Substitutions in a minibinder against alkylmercury lyase

The target is alkylmercury lyase from Actinomycetota: MNEIDSEVRVEIYRHFVDAGVAPTYLDIAQAVHVDPADALAAFRRLADDHVIVLAPGSTYIWMANPFSAMPTDFTVRAGGRQWWGNCIWDALGIVALLGEDAEVSTSCPDCGESLTVSVVDGRVGHDHRVVHYSIPAARWWDDIGAT

The starting binder is: NEEIKAELEELVERVIRRLERIFRRRDSDRSPREVARAALAALVNFIRELERRFGVDIEEVDKEDDELSRLIREAIEAITRAYADLQREFVRSQ

Predicted structure:
């Protein structure tokens, strides 16, 4: 990964943290002081390397693991701001990346049940509920409950 | 030329209006996720329409230095700014 791709990658993540949304290639070009074409080429190389996901045939970020560019059922809240992951593991990864206490909320679109967990000092709190997802509930609790 | 530029400006204006309707519509049936997916679909469709209408490959447009490629890049930049502004507005309202 070349130096411009590394700078672009770092700035993509900084933008998600600070703004709560995915940057466009124009946001990145301004922030890292390169031409828009160079920022877009970096996006395409990062997508080819599976660092980010662009919407098919486009220039727009869909995902940059652990962040989703769009609202999802997995919300992280901290410091009056919010972010979204594509699954519970992404949401916990966002908390780890933030390095601060946070609340993770989920909802099941099929059954309507929700789960809210607090993460304090890197540990998941006691307020858990089992919900029905496409992911087996036993796997969920085994991984979350280990702390 | 001016005909191509006018066609691109009309397309850009139409796509921006579509994005505005998606982000600002107070439809009771659409969740934030559905709004976000619709907006992204509109962006993908815009790119495909550019490629079809003008016989171009967007990845090649990024590399070319001719007038058509420059006009197409300007159109994409205009749409990208509008999308970024609307997305930020929408997320803040959630």
């Amino acid at each position: 990964m070349n130096e411009i791709d590394s700078e672009v990658r770092v700035e993509i993540y900084r933008h998600f943290v600070d703004a709560g949304v995915a940057p466009t290639y124009l946001d990145i070009a301004q922030a890292v002081h390169v031409d828009p074409a160079d920022a877009l080429a970096a996006f395409r190389r990062l997508a080819d390397d599976h660092v980010i996901v662009l919407a098919p045939g486009s220039t727009y970020i869909w995902m940059a693991n652990p962040f989703s560019a769009m609202p999802t059922d997995f919300t992280v809240r901290a410091g009056g701001r919010q972010w979204w992951g594509n699954c519970i593991w992404d949401a916990l990864g966002i908390v780890a990346l933030l390095g601060e206490d946070a609340e993770v909320s989920t909802s099941c679109p099929d059954c309507g049940e929700s789960l809210t967990v607090s993460v304090v000092d890197g540990r998941v709190g006691h307020d858990h509920r089992v919900v029905h997802y496409s992911i087996p509930a036993a796997r969920w609790w085994d991984d979350i409950g280990a702390t | 030329n001016e005909e191509i530029k006018a066609e691109l400006e009309e397309l850009v204006e139409r796509v921006i209006r579509r994005l505005e309707r998606i982000f600002r519509r107070r439809d009771s049936d659409r969740s934030p996720r559905e709004v976000a997916r619709a907006a992204l679909a509109a962006l993908v469709n815009f790119i495909r329409e550019l490629e079809r209408r003008f016989g171009v490959d967007i990845e090649e447009v990024d590399k070319e230095d001719d007038e058509l490629s420059r006009l197409i890049r300007e159109a994409i930049e205009a749409i990208t700014r509008a999308y970024a502004d609307l997305q930020r507005e929408f997320v803040r309202s959630q």

Every structure and binding outcome described here is a computational prediction, and none has been measured.

Binder Pro32 rests against target Pro71, and binder Arg81 against target Leu26. What do Pro32Asn and Arg81Glu do together?

The step is computed to be neutral. Both new residues keep the same partners, suggesting that neither contact needs the original chemistry. The starting binder remains the template, the best design so far, on which each step is built and judged.

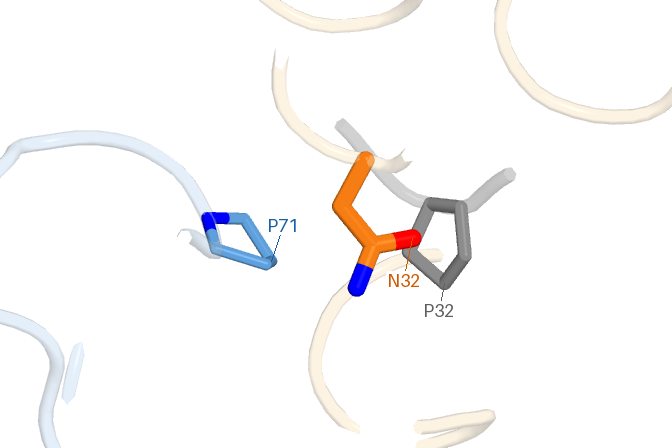
Pro32Asn beside target Pro71, with the old side chain gray, the new one orange and the target blue. These views use one predicted model apiece and draw its polar contacts as dashes; the text goes by what most predictions agree on, which may be fewer bonds.

In the binder's third helix, Glu77 lies against target Leu26, and Arg88 forms a salt bridge with target Asp27. How do Glu77Leu and Arg88Glu fare?

They are computed to be strongly unfavorable, and the binder can no longer be placed reliably. Glu88 may repel target Asp27, but either substitution could be responsible.

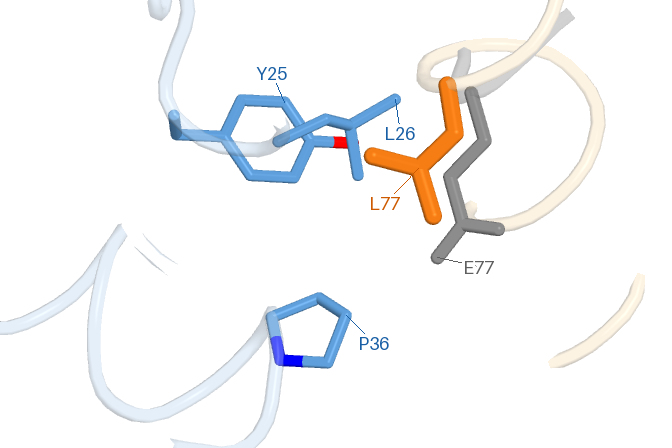
Glu77Leu, laid onto the earlier design's pose, with target Tyr25, Leu26 and Pro36.

Binder Val91, late in the third helix, contacts target Val21 and Trp84. What follows from Val91Ala?

The computed effect is neutral, so the template stands. Alanine only grazes target Val21, which suggests that the valine's nonpolar contacts contribute little.

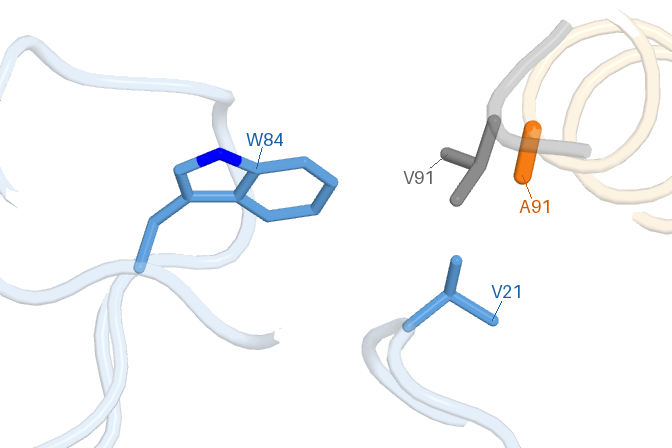
Val91Ala with target Val21 and Trp84.

On the same helix, binder Arg73 brushes target Tyr25, while binder Ile76 sits against it. What about Arg73Tyr with Ile76Tyr?

This pair is computed to be neutral and is not kept. Tyr73 hydrogen-bonds to the backbone of target Ala37, while Tyr76 meets target Tyr25 and Tyr60 and hydrogen-bonds to target Thr59. Binder Asp62 loses its salt bridge to target Arg44, perhaps offsetting these gains.

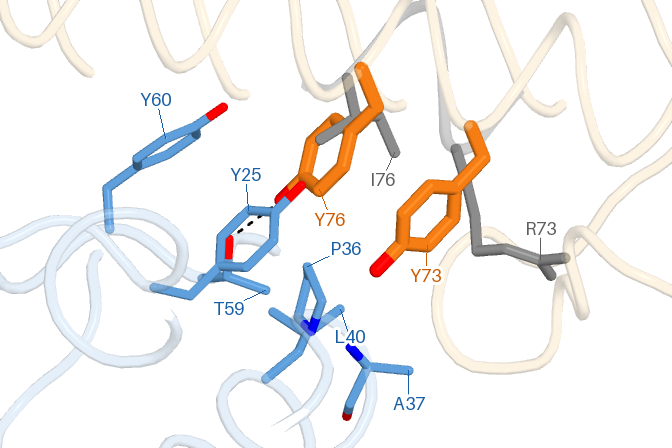
Ile76Tyr and Arg73Tyr among target Tyr25, Pro36, Ala37, Leu40, Thr59 and Tyr60.

Binder Ile76 still leans on target Tyr25. What does Ile76Leu do alone?

It is computed to be favorable and enters the template. Leucine keeps the Tyr25 contact, and binder loop residues Ile58 and Glu59 gain backbone hydrogen bonds to target Arg44. Moving the side chain's branch point outward may let that loop settle against the target.

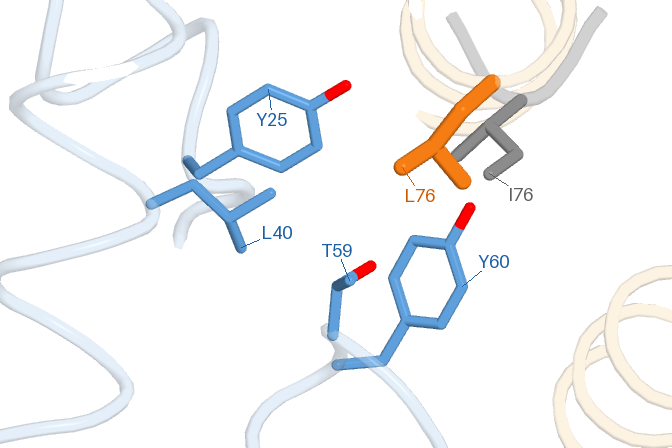
Ile76Leu with target Tyr25, Leu40, Thr59 and Tyr60.

Binder Glu77 now lies against target Tyr25, Leu26 and Pro36. How does this largely nonpolar patch receive Glu77Phe?

The substitution is computed to be strongly unfavorable. Phenylalanine touches the same residues, but binder Leu76 loses target Tyr25, while contacts appear elsewhere with target Met70 and Pro71. The rigid ring may crowd its neighbor off the target, so a nonpolar patch need not welcome an aromatic partner.

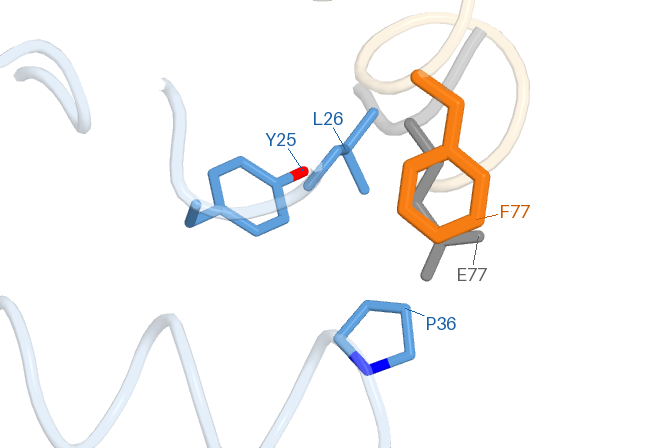
Glu77Phe with target Tyr25, Leu26 and Pro36.

Binder Arg25, in a loop, has no lasting target contact, and Val44, in the second helix, skims target Ala55, Pro56 and Ser58. What comes of Arg25Gly with Val44Leu?

Together they are computed to be favorable, and both join the template. Gly25 has no steady partner either, Leu44 skims the same residues, and binder Leu40 loses target Trp62. These contacts do not explain the gain, and neither substitution can be credited alone.

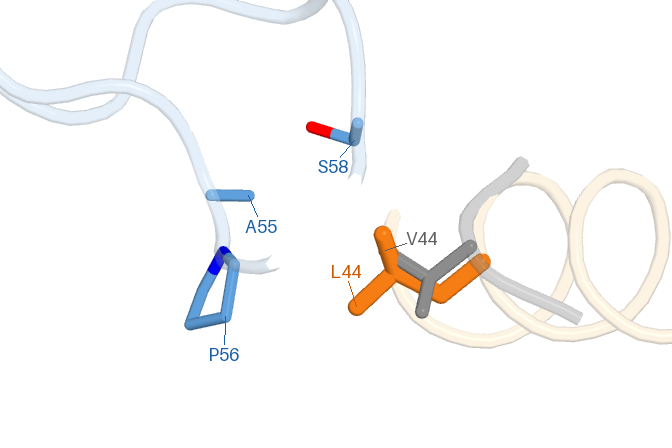
Val44Leu with target Ala55, Pro56 and Ser58.

Binder Arg33 touches target Pro71 and pairs with the charge of target Asp73, while binder Glu59 makes a backbone hydrogen bond to target Arg44. What happens with Arg33Glu and Glu59Tyr?

The result is computed to be neutral, leaving the template unchanged. Glu33 gives up the salt bridge but contacts target Pro71 and Trp84. Tyr59 keeps the backbone bond and also lies against target Arg44, while binder Asp62 leaves target Leu40. Gains and losses may balance.

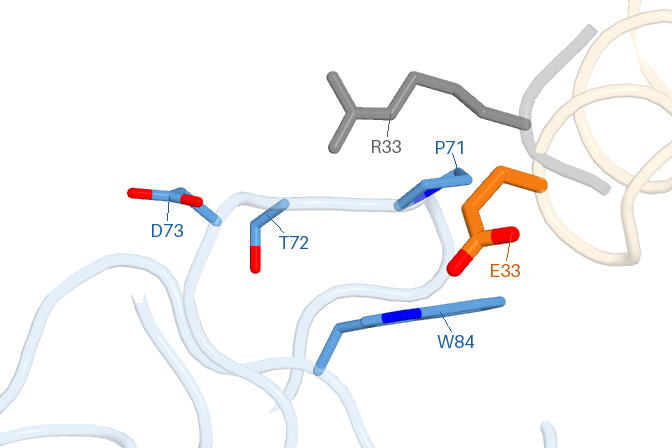
Arg33Glu with target Pro71, Thr72, Asp73 and Trp84.

Binder Leu40 lightly contacts target Ala55 and Met70, and binder Glu77 sits on target Tyr25, Leu26 and Pro36. Where do Leu40Val and Glu77Leu lead?

This step is computed to be strongly unfavorable, with no dependable placement of the binder. The valine's part is not isolated, but every design replacing Glu77 has fared badly, making its loss the likelier cause.

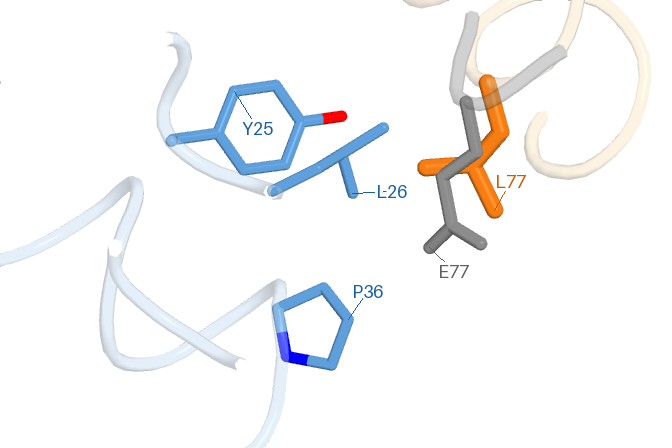
Glu77Leu with target Tyr25, Leu26 and Pro36.

In the second helix, binder Ala36 meets target Met70 and Pro71, whereas binder loop residue Val61 has no regular partner. What do Ala36Trp and Val61Gln change?

They are computed to be neutral and are set aside. Tryptophan keeps both contacts and reaches target Val21, while Gln61 stays unengaged. Binder Arg37 loses target Met70, so the added bulk may simply trade one contact for another.

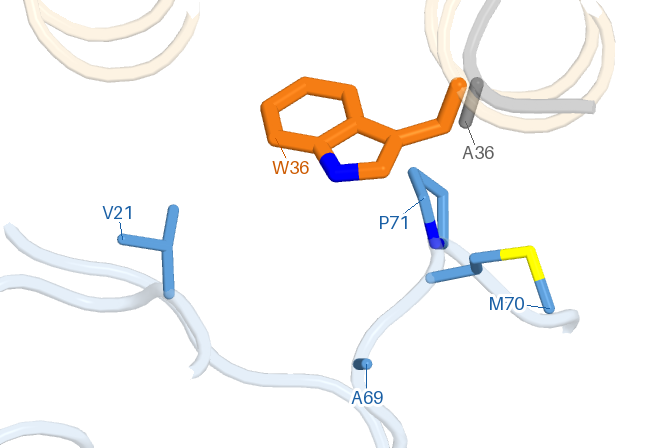
Ala36Trp with target Val21, Ala69, Met70 and Pro71.

Binder Leu43, also in the second helix, presses on target Tyr60. What is the effect of Leu43Trp?

It is computed to be strongly unfavorable. The binder shifts, and Trp43 lies against target Ser58 instead. Despite some new contacts, binder Ile47 loses target Tyr60, and binder Ile58 loses its backbone bond to target Arg44. The large ring probably cannot fit where leucine does.

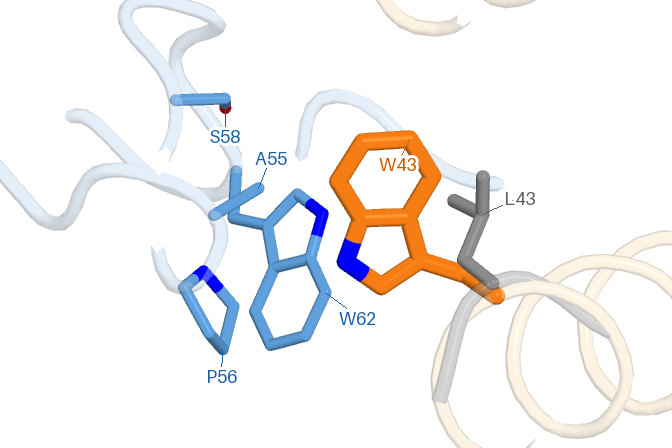
Leu43Trp, with the old binder laid onto the new pose, beside target Ala55, Pro56, Ser58 and Trp62.

Binder Arg37 rests on target Met70, and binder Arg48 hydrogen-bonds to the backbone of target Gly57. How do Arg37Phe and Arg48Ile compare with the template?

The pair is computed to be neutral and is not adopted. Phe37 keeps the Met70 contact, Ile48 has no steady partner, and binder Leu40 regains target Trp62. The hydrogen bond seems either dispensable or compensated.

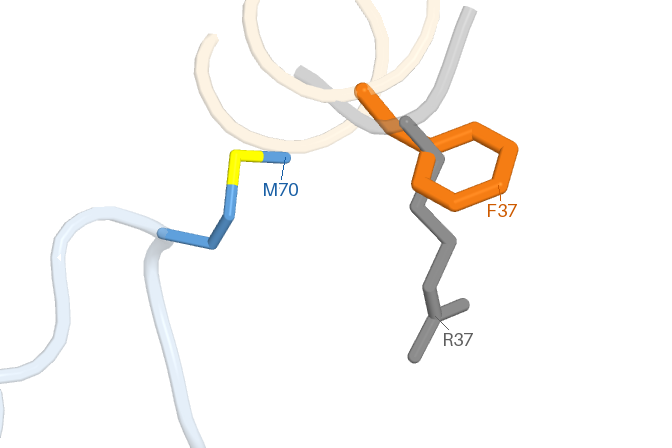
Arg37Phe with target Met70.

Binder Leu44 just reaches target Ala55, Pro56 and Ser58. What does Leu44Thr bring?

This substitution is computed to be unfavorable. Threonine makes the same light contacts, while binder Asp62 loses target Leu40. The local contacts offer little explanation, though a polar hydroxyl may suit this spot less well than a purely nonpolar side chain.

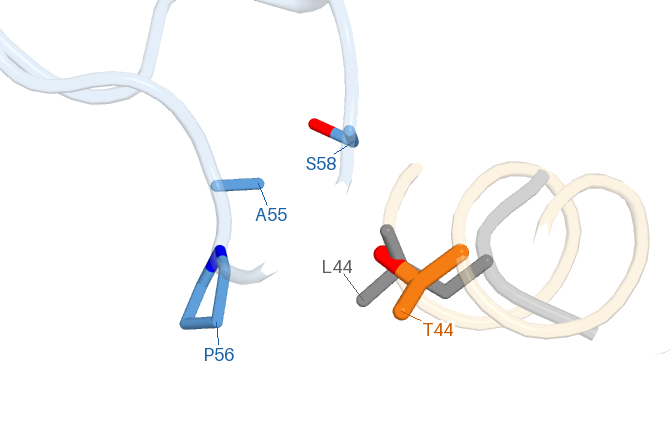
Leu44Thr with target Ala55, Pro56 and Ser58.

With binder Leu43 against target Tyr60, how does Leu43Val fare?

The computed outcome is neutral, so leucine stays. Valine still touches target Tyr60, which gains binder Leu40 as a packing partner but loses binder Thr80. Binder Glu77 also leaves target Tyr25. The smaller residue appears to rearrange the packing without net benefit.

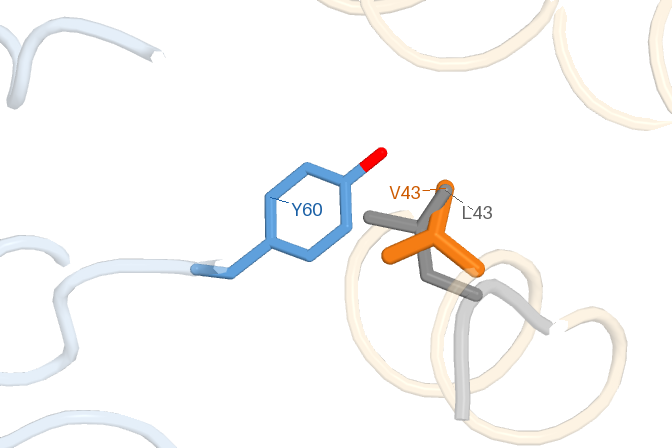
Leu43Val with target Tyr60.

Binder loop residue Glu60 grazes target Arg44. Binder Thr80 nestles among target Thr24, Tyr25, Leu26 and Tyr60, hydrogen-bonding to the last. What results from Glu60Pro with Thr80His?

The combination is computed to be strongly unfavorable. The binder shifts, Pro60 meets target Ala37 and Leu40, and His80 retains only target Thr24 and Tyr60, without the hydrogen bond. Binder Ile58 loses its bond to target Arg44. Histidine may be too large, proline may distort the loop, or both.

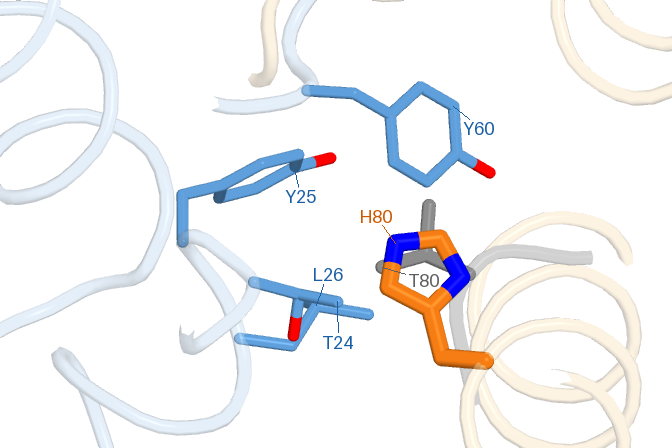
Thr80His with target Thr24, Tyr25, Leu26 and Tyr60.

What happens when binder Leu43, still against target Tyr60, undergoes Leu43Ala?

The substitution is computed to be favorable and is carried into the template. Alanine still contacts target Tyr60, binder Leu40 joins it, and binder Glu59 reaches target Gly57. Binder Thr80 loses its packing and hydrogen bond with Tyr60, and binder Arg37 leaves target Met70. A methyl group may give the tyrosine more room, and alanine suits a helix better than valine does.

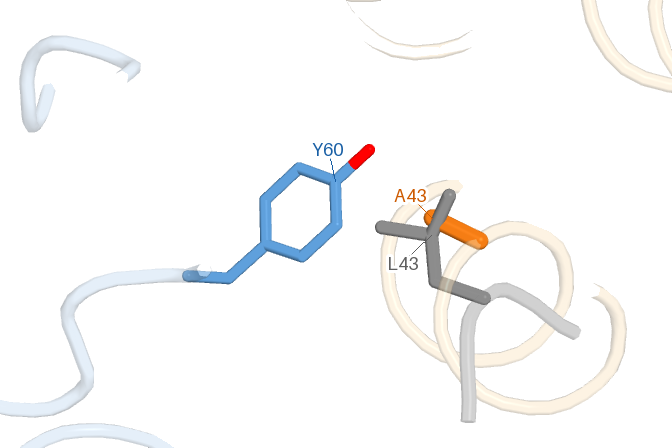
Leu43Ala with target Tyr60.

Binder Leu44 now sits against target Ala55. What does Leu44Val, restoring the starting residue, do?

It is computed to be neutral, and the template keeps leucine. Valine contacts target Ser58 instead, and binder Glu59 leaves target Gly57. Since valine resembles threonine in shape, polarity may explain the threonine result better than size, although the templates differ.

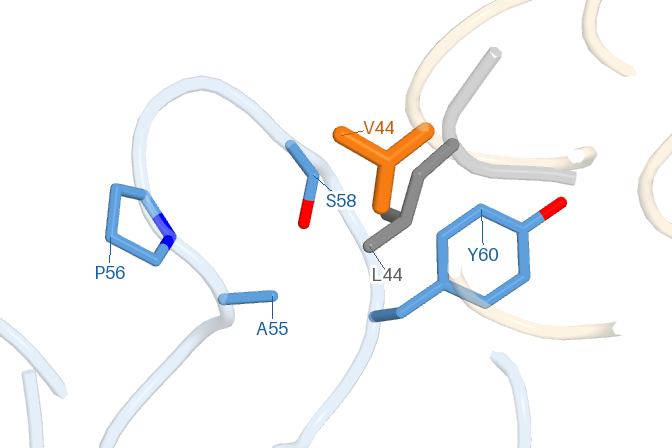
Leu44Val with target Ala55, Pro56, Ser58 and Tyr60.

The best design carries Arg25Gly, Leu43Ala, Val44Leu and Ile76Leu, and is computed to be far more favorable than the start: NEEIKAELEELVERVIRRLERIFRGRDSDRSPREVARAALAAALNFIRELERRFGVDIEEVDKEDDELSRLIREALEAITRAYADLQREFVRSQ

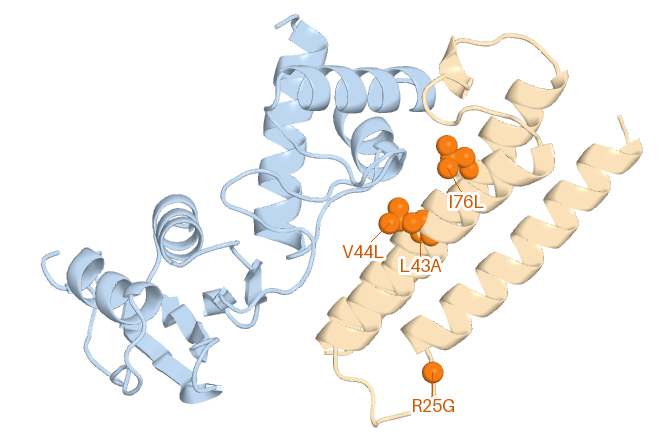
The final complex, with the target pale blue, the binder pale orange and side chains that differ from the start as orange spheres.

The predictions favor a binder whose third helix covers the target's Thr24, Tyr25 and Leu26 patch, with leucine at position 76 and glutamate at 77. Binder Thr80 and the salt bridge from Arg88 to target Asp27 look worth keeping, though each is changed only in a pair. Binder loop residues Ile58 and Glu59 hold target Arg44 through backbone hydrogen bonds, and Asp62 adds a salt bridge.

On the binder's second helix, the predictions favor a small alanine at 43, flanked by nonpolar Leu40 and Ile47 around target Tyr60, and leucine or valine at 44. Binder positions 32, 33, 36, 37, 48, 81 and 91 appear more tolerant. The changes to avoid are a bulky ring at 43, phenylalanine and probably leucine at 77, and polar threonine at 44.